Side-chain swaps in a minibinder against a folate-pathway pyrophosphokinase

A lone tryptophan, set in a loop near a helix rich in alanine and leucine, marked the site on the target, 2-amino-4-hydroxy-6-hydroxymethyldihydropteridine pyrophosphokinase from Alphaproteobacteria. The binder was 63 residues long and met this surface with two helices. All structures and outcomes were computed rather than measured, so each statement about binding is a prediction.

Target sequence: MILIGLGSNLAVPGIGGPLAVCTAALAALERRGLRVVARSRWYETAPVPVSDQPWFVNAVAQVESPLGPDGILSVLHAVEAEFGRVRQVVNEARVLDLDLLDHDGQRRDDAPMLPHPRMHLRAFVLLPLAELAPGWVHPVSGRRVDELIADLPPGQDARSIPDARIVDGRIVDGRIADV

Starting binder sequence: MTEQERKDRINDRLVQILLEGYFNALAEARRNAKGEADEDRQRAQLGDAFIAAVIKLHAAVHQ

Computed backbone of the complex, before any changes:
Amino acid sequence: MILIGLGSNLAVPGIGGPLAVCTAALAALERRGLRVVARSRWYETAPVPVSDQPWFVNAVAQVESPLGPDGILSVLHAVEAEFGRVRQVVNEARVLDLDLLDHDGQRRDDAPMLPHPRMHLRAFVLLPLAELAPGWVHPVSGRRVDELIADLPPGQDARSIPDARIVDGRIVDGRIADV
Amino acid sequence: MTEQERKDRINDRLVQILLEGYFNALAEARRNAKGEADEDRQRAQLGDAFIAAVIKLHAAVHQ
């Protein structure tokens, strides 16, 4: 399975805040040939390390594509650039972060490194991943996603936003958050 | 909560509704397309319509 991490903590003029940015990113991935098969719920996550920075919105998505890791990474960078150009701020942090987490259990020790070299340390990856793919096993360590969550470094605050998920291109738990 | 924060929350809720409709429409197009070129055309149209709707929604919420 091909797994993409999505994250944003900044607004884009004309689109909206981090959740709207990540939502538009899913559409941009689709337009560039990464078919979104499933998505976790959205998560609100505190900055790591703790700071006064705005909280992030994160999710994990499963995509389908005939592309290999390099091709996927090129698409992710192109989508990130679309949102960077909209922001028009020189030397700023990116408004959208897209990470290639896993590509069919492949192991790569050069760019893109696979599995993502820090995913096992990040609540904002592992919590949505466990929801999306509860049987997922880390290709290098052989550890289950629930075991990795138990060993997460302390001080990470991540909580799901009540919303619908996407499974097999269809909405699951079609309830809309009312807060 | 500031007025801006309230508008951002409303925008987020409405964008989630739009996203649900967008993916349902993509699934429908995939099932009903008359070949690969037709599917590509419908996907492009749906993507453009979704982004246009997000932009219009943002403008309406922030007036």

Each variant was made by swapping binder residues in the running best, which at first was the starting design.

1. D12→P/L26→D. In binder helix 1, D12 had rested on target L19, and L26 on target E30. Following these swaps, the complex was predicted to be far less stable, and they were dropped. No reliable pose emerged. Proline may have disrupted the helix, and aspartate may have been repelled by target E30.

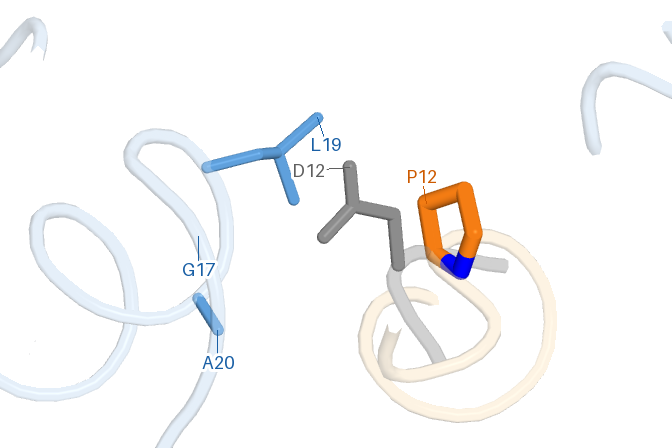
Close-up of D12→P laid onto the earlier pose, with the old side chain gray, the new one orange, and target G17, L19 and A20 blue. Each close-up shows one of several predicted models, with close polar atoms joined by dashes; the discussion ignores those that don't recur across predictions.

2. G47→K/F50→A/I51→D. In binder helix 2, G47 had grazed target R31, F50 had covered target T23 and A27, and I51 had met target A24. These swaps presumably made the binder far inferior to the running best. It could not be placed with confidence, perhaps because the target's small helical side chains had lost their large hydrophobic partners.

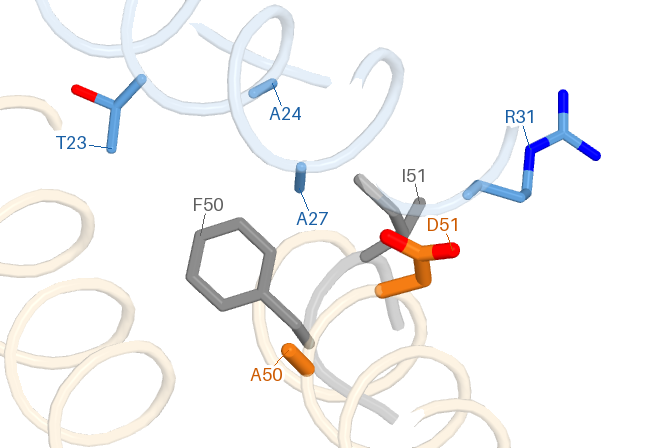
I51→D and F50→A beside target T23, A24, A27 and R31.

3. V54→D. The valine, in helix 2, had lain against target I15. With aspartate in place, predicted engagement of the target was far worse than by the running best. The model gave no dependable pose. Setting a charge against isoleucine probably cost hydration and offered no polar partner in return.

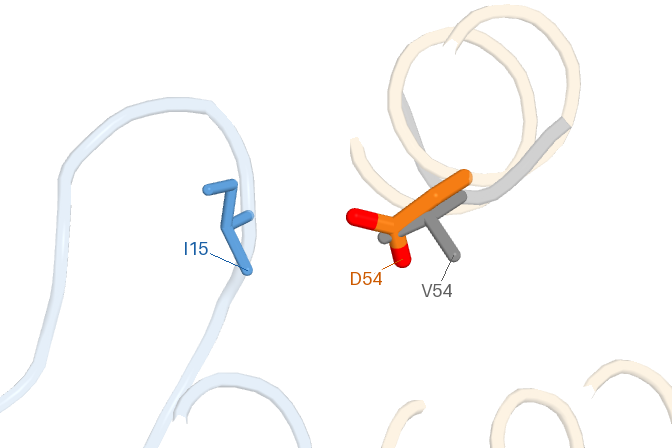
V54→D laid onto the earlier pose, next to target I15.

4. L19→S. This helix 1 leucine had pressed against target T23 and L26. Swapping in serine was predicted to give a much stronger binder, which became the running best. S19 only brushed target T23. Binder F23 exchanged its contact with target E30 for one with I171, and binder N24 packed against that isoleucine and hydrogen-bonded to its backbone. The benefit seemed indirect, possibly a resettling that depended on these neighbors.

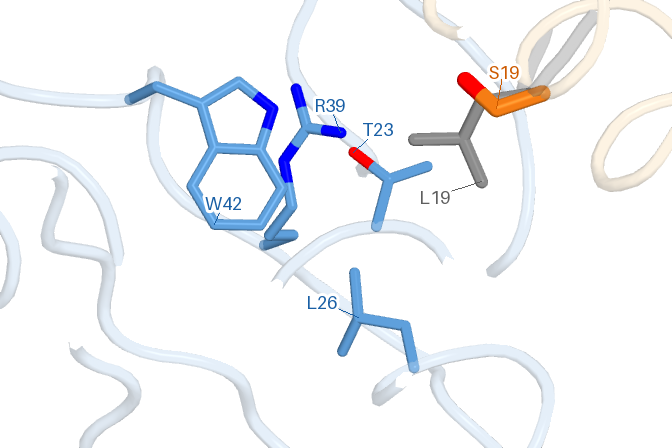
L19→S among target T23, L26, R39 and W42.

5. S19→W/F23→I/R31→W. In helix 1, S19 had skimmed target T23, F23 had nestled among target L26, V36, I166 and I171, and binder R31 had sat near the like-charged target R170. Following the swaps, the modeled complex was far less stable. The pose shifted, with W19 lying on target T23, L26 and A27, while I23 and W31 held no lasting contact. The bulk of W19 may have displaced the helix, though its effect was not isolated.

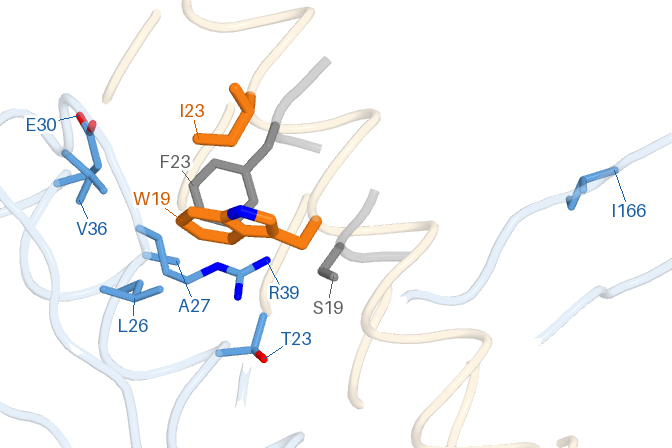
F23→I and S19→W with target T23, L26, A27, E30, V36, R39 and I166.

6. Y22→L/F23→H/L26→F. Binder Y22 had touched target A27, F23 the hydrophobic cluster around target V36, and binder L26 target E30. For binding, this set was presumably far inferior to the running best. No trustworthy pose resulted. Reshaping three neighbors on one helical face may have spoiled their joint fit.

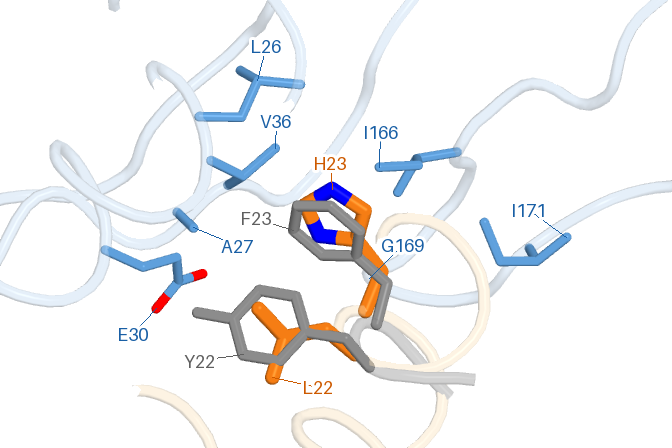
F23→H and Y22→L laid onto the earlier pose, near target L26, A27, V36, I166 and I171.

7. R13→E. The arginine, in helix 1, had made no persistent contact with the target. With glutamate there, the target was predicted to be engaged worse than by the running best. The binder shifted, and E13 met target A164 and I171 close to the acidic D173. Binder R9 approached target R175, and binder Q16 lost its hydrogen bonds to target T23 and W42. Like charges brought together in this pose may have outweighed the new packing.

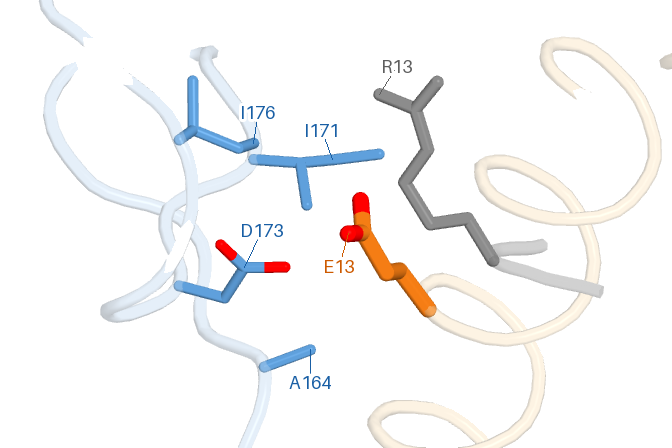
R13→E with target A164, I171, D173 and I176.

8. D12→M/V15→M/F23→L. D12 had touched target L19 and hydrogen-bonded to the backbone of target G17. V15 had sat on target A20 and T23, and F23 in its hydrophobic cluster. Swapping in this set was expected to leave a far weaker binder. No convincing pose was found. Methionine may have been too long for the valine's space, but the other swaps could have contributed.

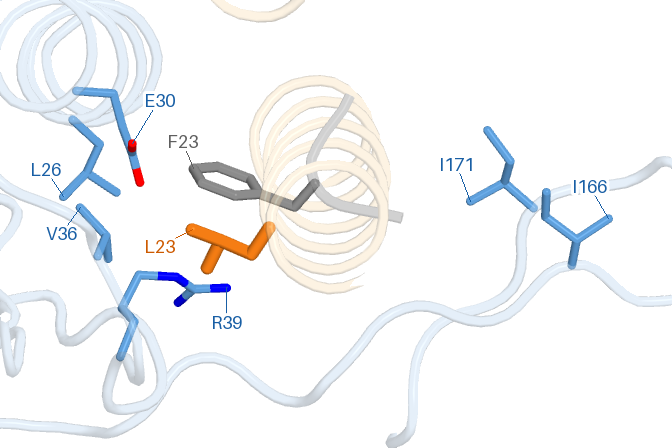
F23→L with target L26, E30, V36, R39, I166 and I171.

9. N24→R/R31→L. N24 had held target I171 through packing and a backbone hydrogen bond, and binder R31 had lain near target R170. Following these swaps, the complex was computed to be about equally stable, so the running best stood. R24 kept the packing, hydrogen-bonded to the backbone of target I176 and formed a salt bridge with target D178, while L31 grazed target R170. The new bonds perhaps only compensated for the old one.

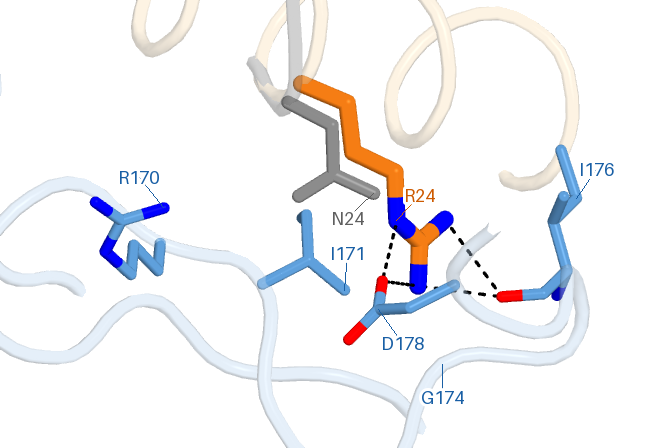
N24→R with target R170, I171, G174, I176 and D178.

10. N11→E/R30→W. In helix 1, N11 had hydrogen-bonded to the backbone of target I15, and R30 had leaned on target R35 despite their like charges. The pair presumably made the binder far inferior to the running best. Its placement became uncertain. Glutamate cannot donate a hydrogen bond as asparagine can, and tryptophan is broad and rigid, so either might have been responsible.

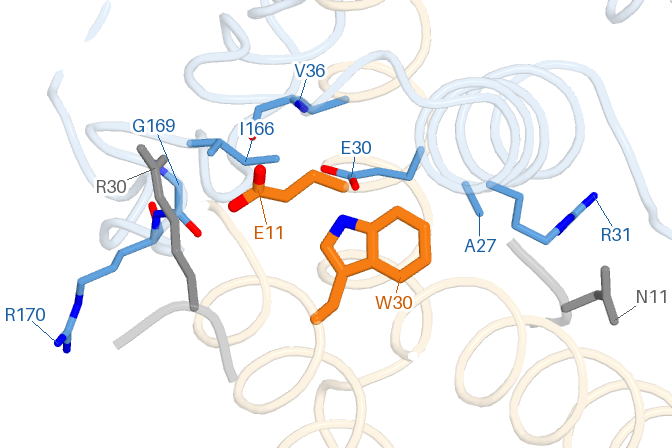
R30→W and N11→E laid onto the earlier pose, with target A27, E30, R31, V36, I166 and R170.

11. V15→W/Q16→D/R43→Y. V15 had contacted target A20 and T23, while Q16 had touched target L19 and hydrogen-bonded to target T23 and W42. R43, in helix 2, had formed a salt bridge with target E30 near target R35. With these swaps in place, modeled engagement was far worse than by the running best. No pose was credible. Crowding at position 15, a charge beside leucine and the lost salt bridge were all plausible causes.

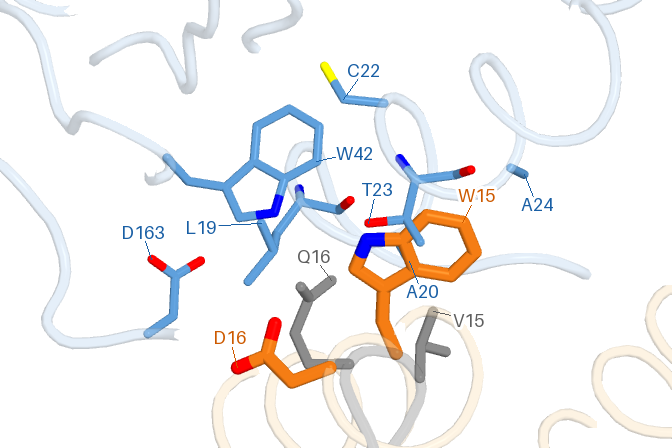
V15→W and Q16→D laid onto the earlier pose, near target L19, A20, T23 and W42.

12. N11→W/N24→M/E39→Y. N11 and N24 had hydrogen-bonded to the target backbone at I15 and I171, respectively, and E39, in helix 2, had just reached target R35. Swapping in this set left a weaker predicted binder. W11 kept its backbone bond, but M24 only skimmed target I171, Y39 only skimmed target E30, and binder F23 lost target I171. Loosening that patch with little in exchange probably contributed.

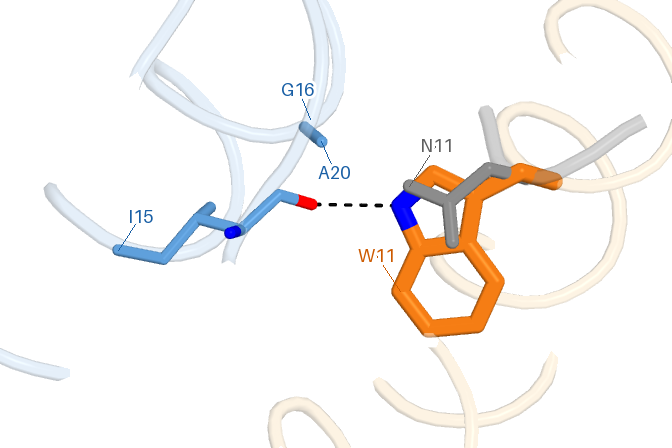
N11→W beside target I15, G16 and A20.

13. Q16→L/N24→D/R30→K. Q16 had engaged target L19, T23 and W42, N24 target I171, and R30 target R35. Following the swaps, the complex was predicted to be less stable. In a shifted pose, L16 retained only target L19, and neither D24 nor K30 had a steady partner. Binder helix 2 gained contacts with target R35, apparently too little to offset the packing that helix 1 lost at target I166 and I171.

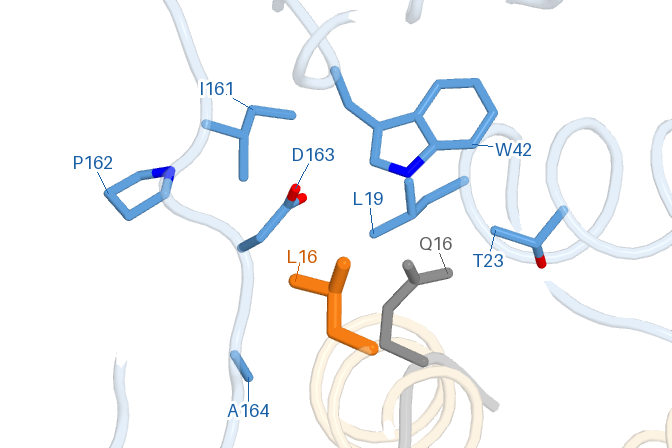
Q16→L with target L19, T23, W42, P162 and A164.

14. R30→D/H58→K. R30 had lain along target R35, and H58, late in helix 2, against the target loop at G14 and I15. These swaps presumably made binding far inferior to that of the running best. There was no reliable pose to inspect. Aspartate might have been expected to suit a nearby arginine, but its poor helix propensity, or the loss of the histidine ring, may have mattered more.

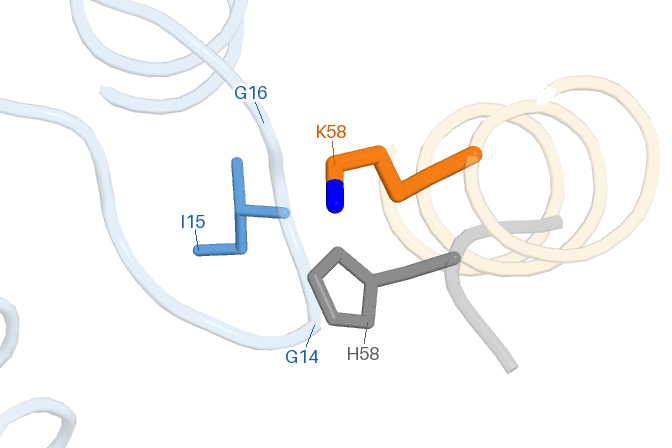
H58→K beside target G14, I15 and G16.

15. N24→V. The asparagine had packed against target I171 and bonded to its backbone. With valine in place, computed engagement was worse than by the running best. V24 kept the packing without the hydrogen bond. Binder F23 lost target I171, and binder Q16 lost its bonds to target T23 and W42. A new bond from binder R43 to the backbone of target E30 seemingly fell short of replacing them.

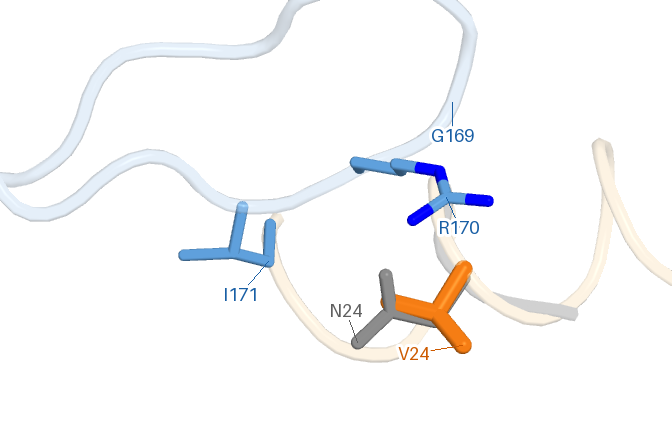
N24→V with target G169, R170 and I171.

16. F23→E/N24→D. F23 had sat among target L26, V36, I166 and I171, and N24 had also held target I171. Swapping in the two acids was predicted to give a stronger binder, and it became the running best. The pose moved, and E23 formed a salt bridge with target R39, while D24 had no regular partner. Binder Q16 traded its bonds to target T23 and W42 for one to the backbone of target P162, and joined binder I17 on target A164. The charge pairing and new seating likely repaid the lost packing, though neither swap was tested alone.

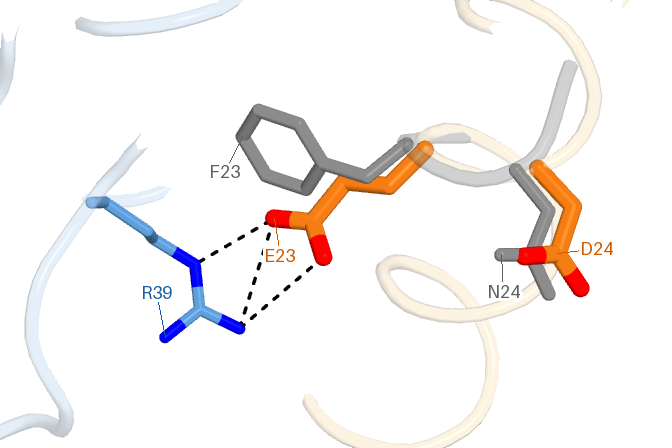
F23→E and N24→D near target R39, with the old binder laid onto the new pose.

17. R13→E/Q16→L/S19→L. R13 had rested on target A164, Q16 had engaged target L19, A164 and the P162 backbone, and S19 had brushed target T23 and R39. Following these swaps, the modeled complex was more stable, and all three were carried forward. L16 lay against target L19 and A164, binder L19 met target T23 and W42, and E13 grazed target V167. Binder H58 gained target G16, although binder N11 lost its backbone bond. The leucines plausibly suited this largely nonpolar patch in the new pose. Each incoming residue had appeared on the losing side of an earlier comparison, suggesting that its value depended on its neighbors.

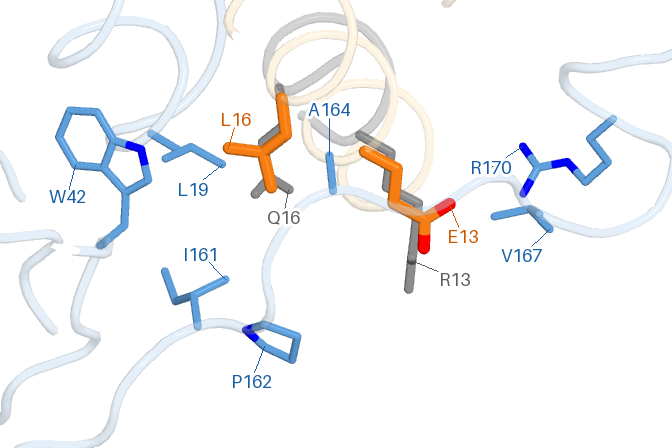
Q16→L and R13→E with target L19, W42, P162, A164 and V167.

18. A44→K/F50→Y/V54→Y. In helix 2, A44 had lightly touched target E30 and R31, F50 had covered target T23 and A27, and V54 had met target I15. This set presumably made the binder inferior to the running best, and it was not kept. K44 packed against target R31, Y50 added a hydrogen bond to target T23, and Y54 bonded to the target backbone at I15 and G16. Binder I51 lost target A28, however, and binder H58 lost target G16. The larger side chains may have wedged the helix away.

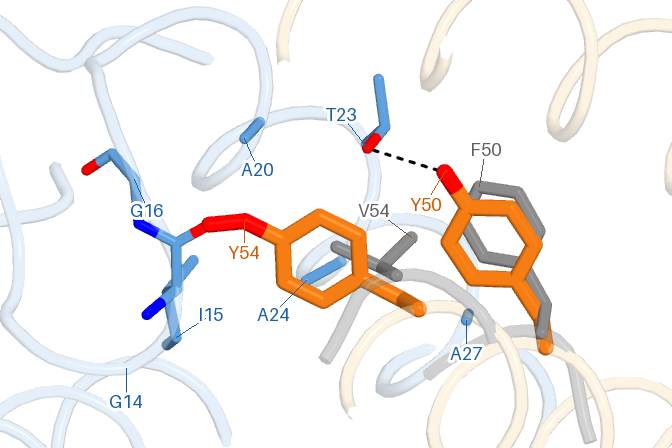
F50→Y and V54→Y with target I15, G16, A20, T23 and A27.

The best design overall was variant 17, which had a confidently modeled interface and was predicted to bind far better than the start. It differed from the start by R13→E/Q16→L/F23→E/N24→D, position 19 having returned to leucine.

Final binder sequence: MTEQERKDRINDELVLILLEGYEDALAEARRNAKGEADEDRQRAQLGDAFIAAVIKLHAAVHQ

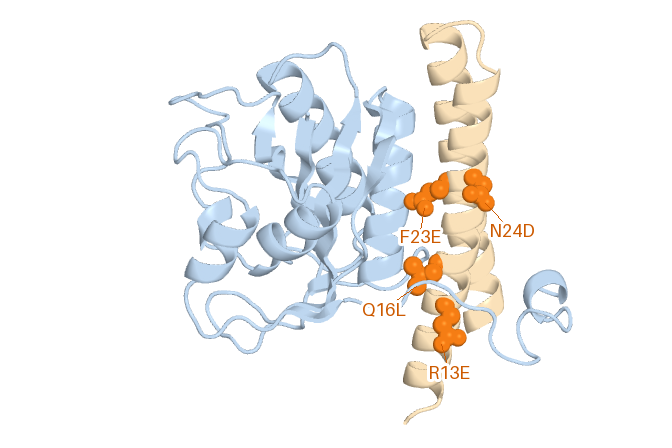
The whole final complex, with the target pale blue, the binder pale orange, and side chains that differ from the start as orange spheres.

The predictions favored a hydrophobic center built from both binder helices. In helix 1, this meant a compact V15 on target A20 and T23, leucines at 16 and 19 against target L19, A164, T23 and W42, and Y22 over target A27. In helix 2, F50 and I51 covered the alanine-rich target helix, while V54 and H58 met the loop around target I15. Position 54 gave the most direct evidence for a nonpolar side chain, whereas most of the others were changed only in groups.

Around that center, the predictions favored complementary charges. Binder E23 paired with target R39, binder E36 and D40 with target R35, and binder D48 with target R31. Binder R43 and R30 paired with target E30 and E64, respectively. Positions 13, 16, 19, 23 and 24 appeared best chosen together, since the preferred side chains changed with the pose.

The predictions disfavored an acid facing target I15, as well as combinations that put proline in helix 1, enlarged V15, or stripped the hydrophobic side chains from positions 50 and 51. Extra hydrogen bonds did not by themselves improve predicted binding, particularly when existing packing was lost.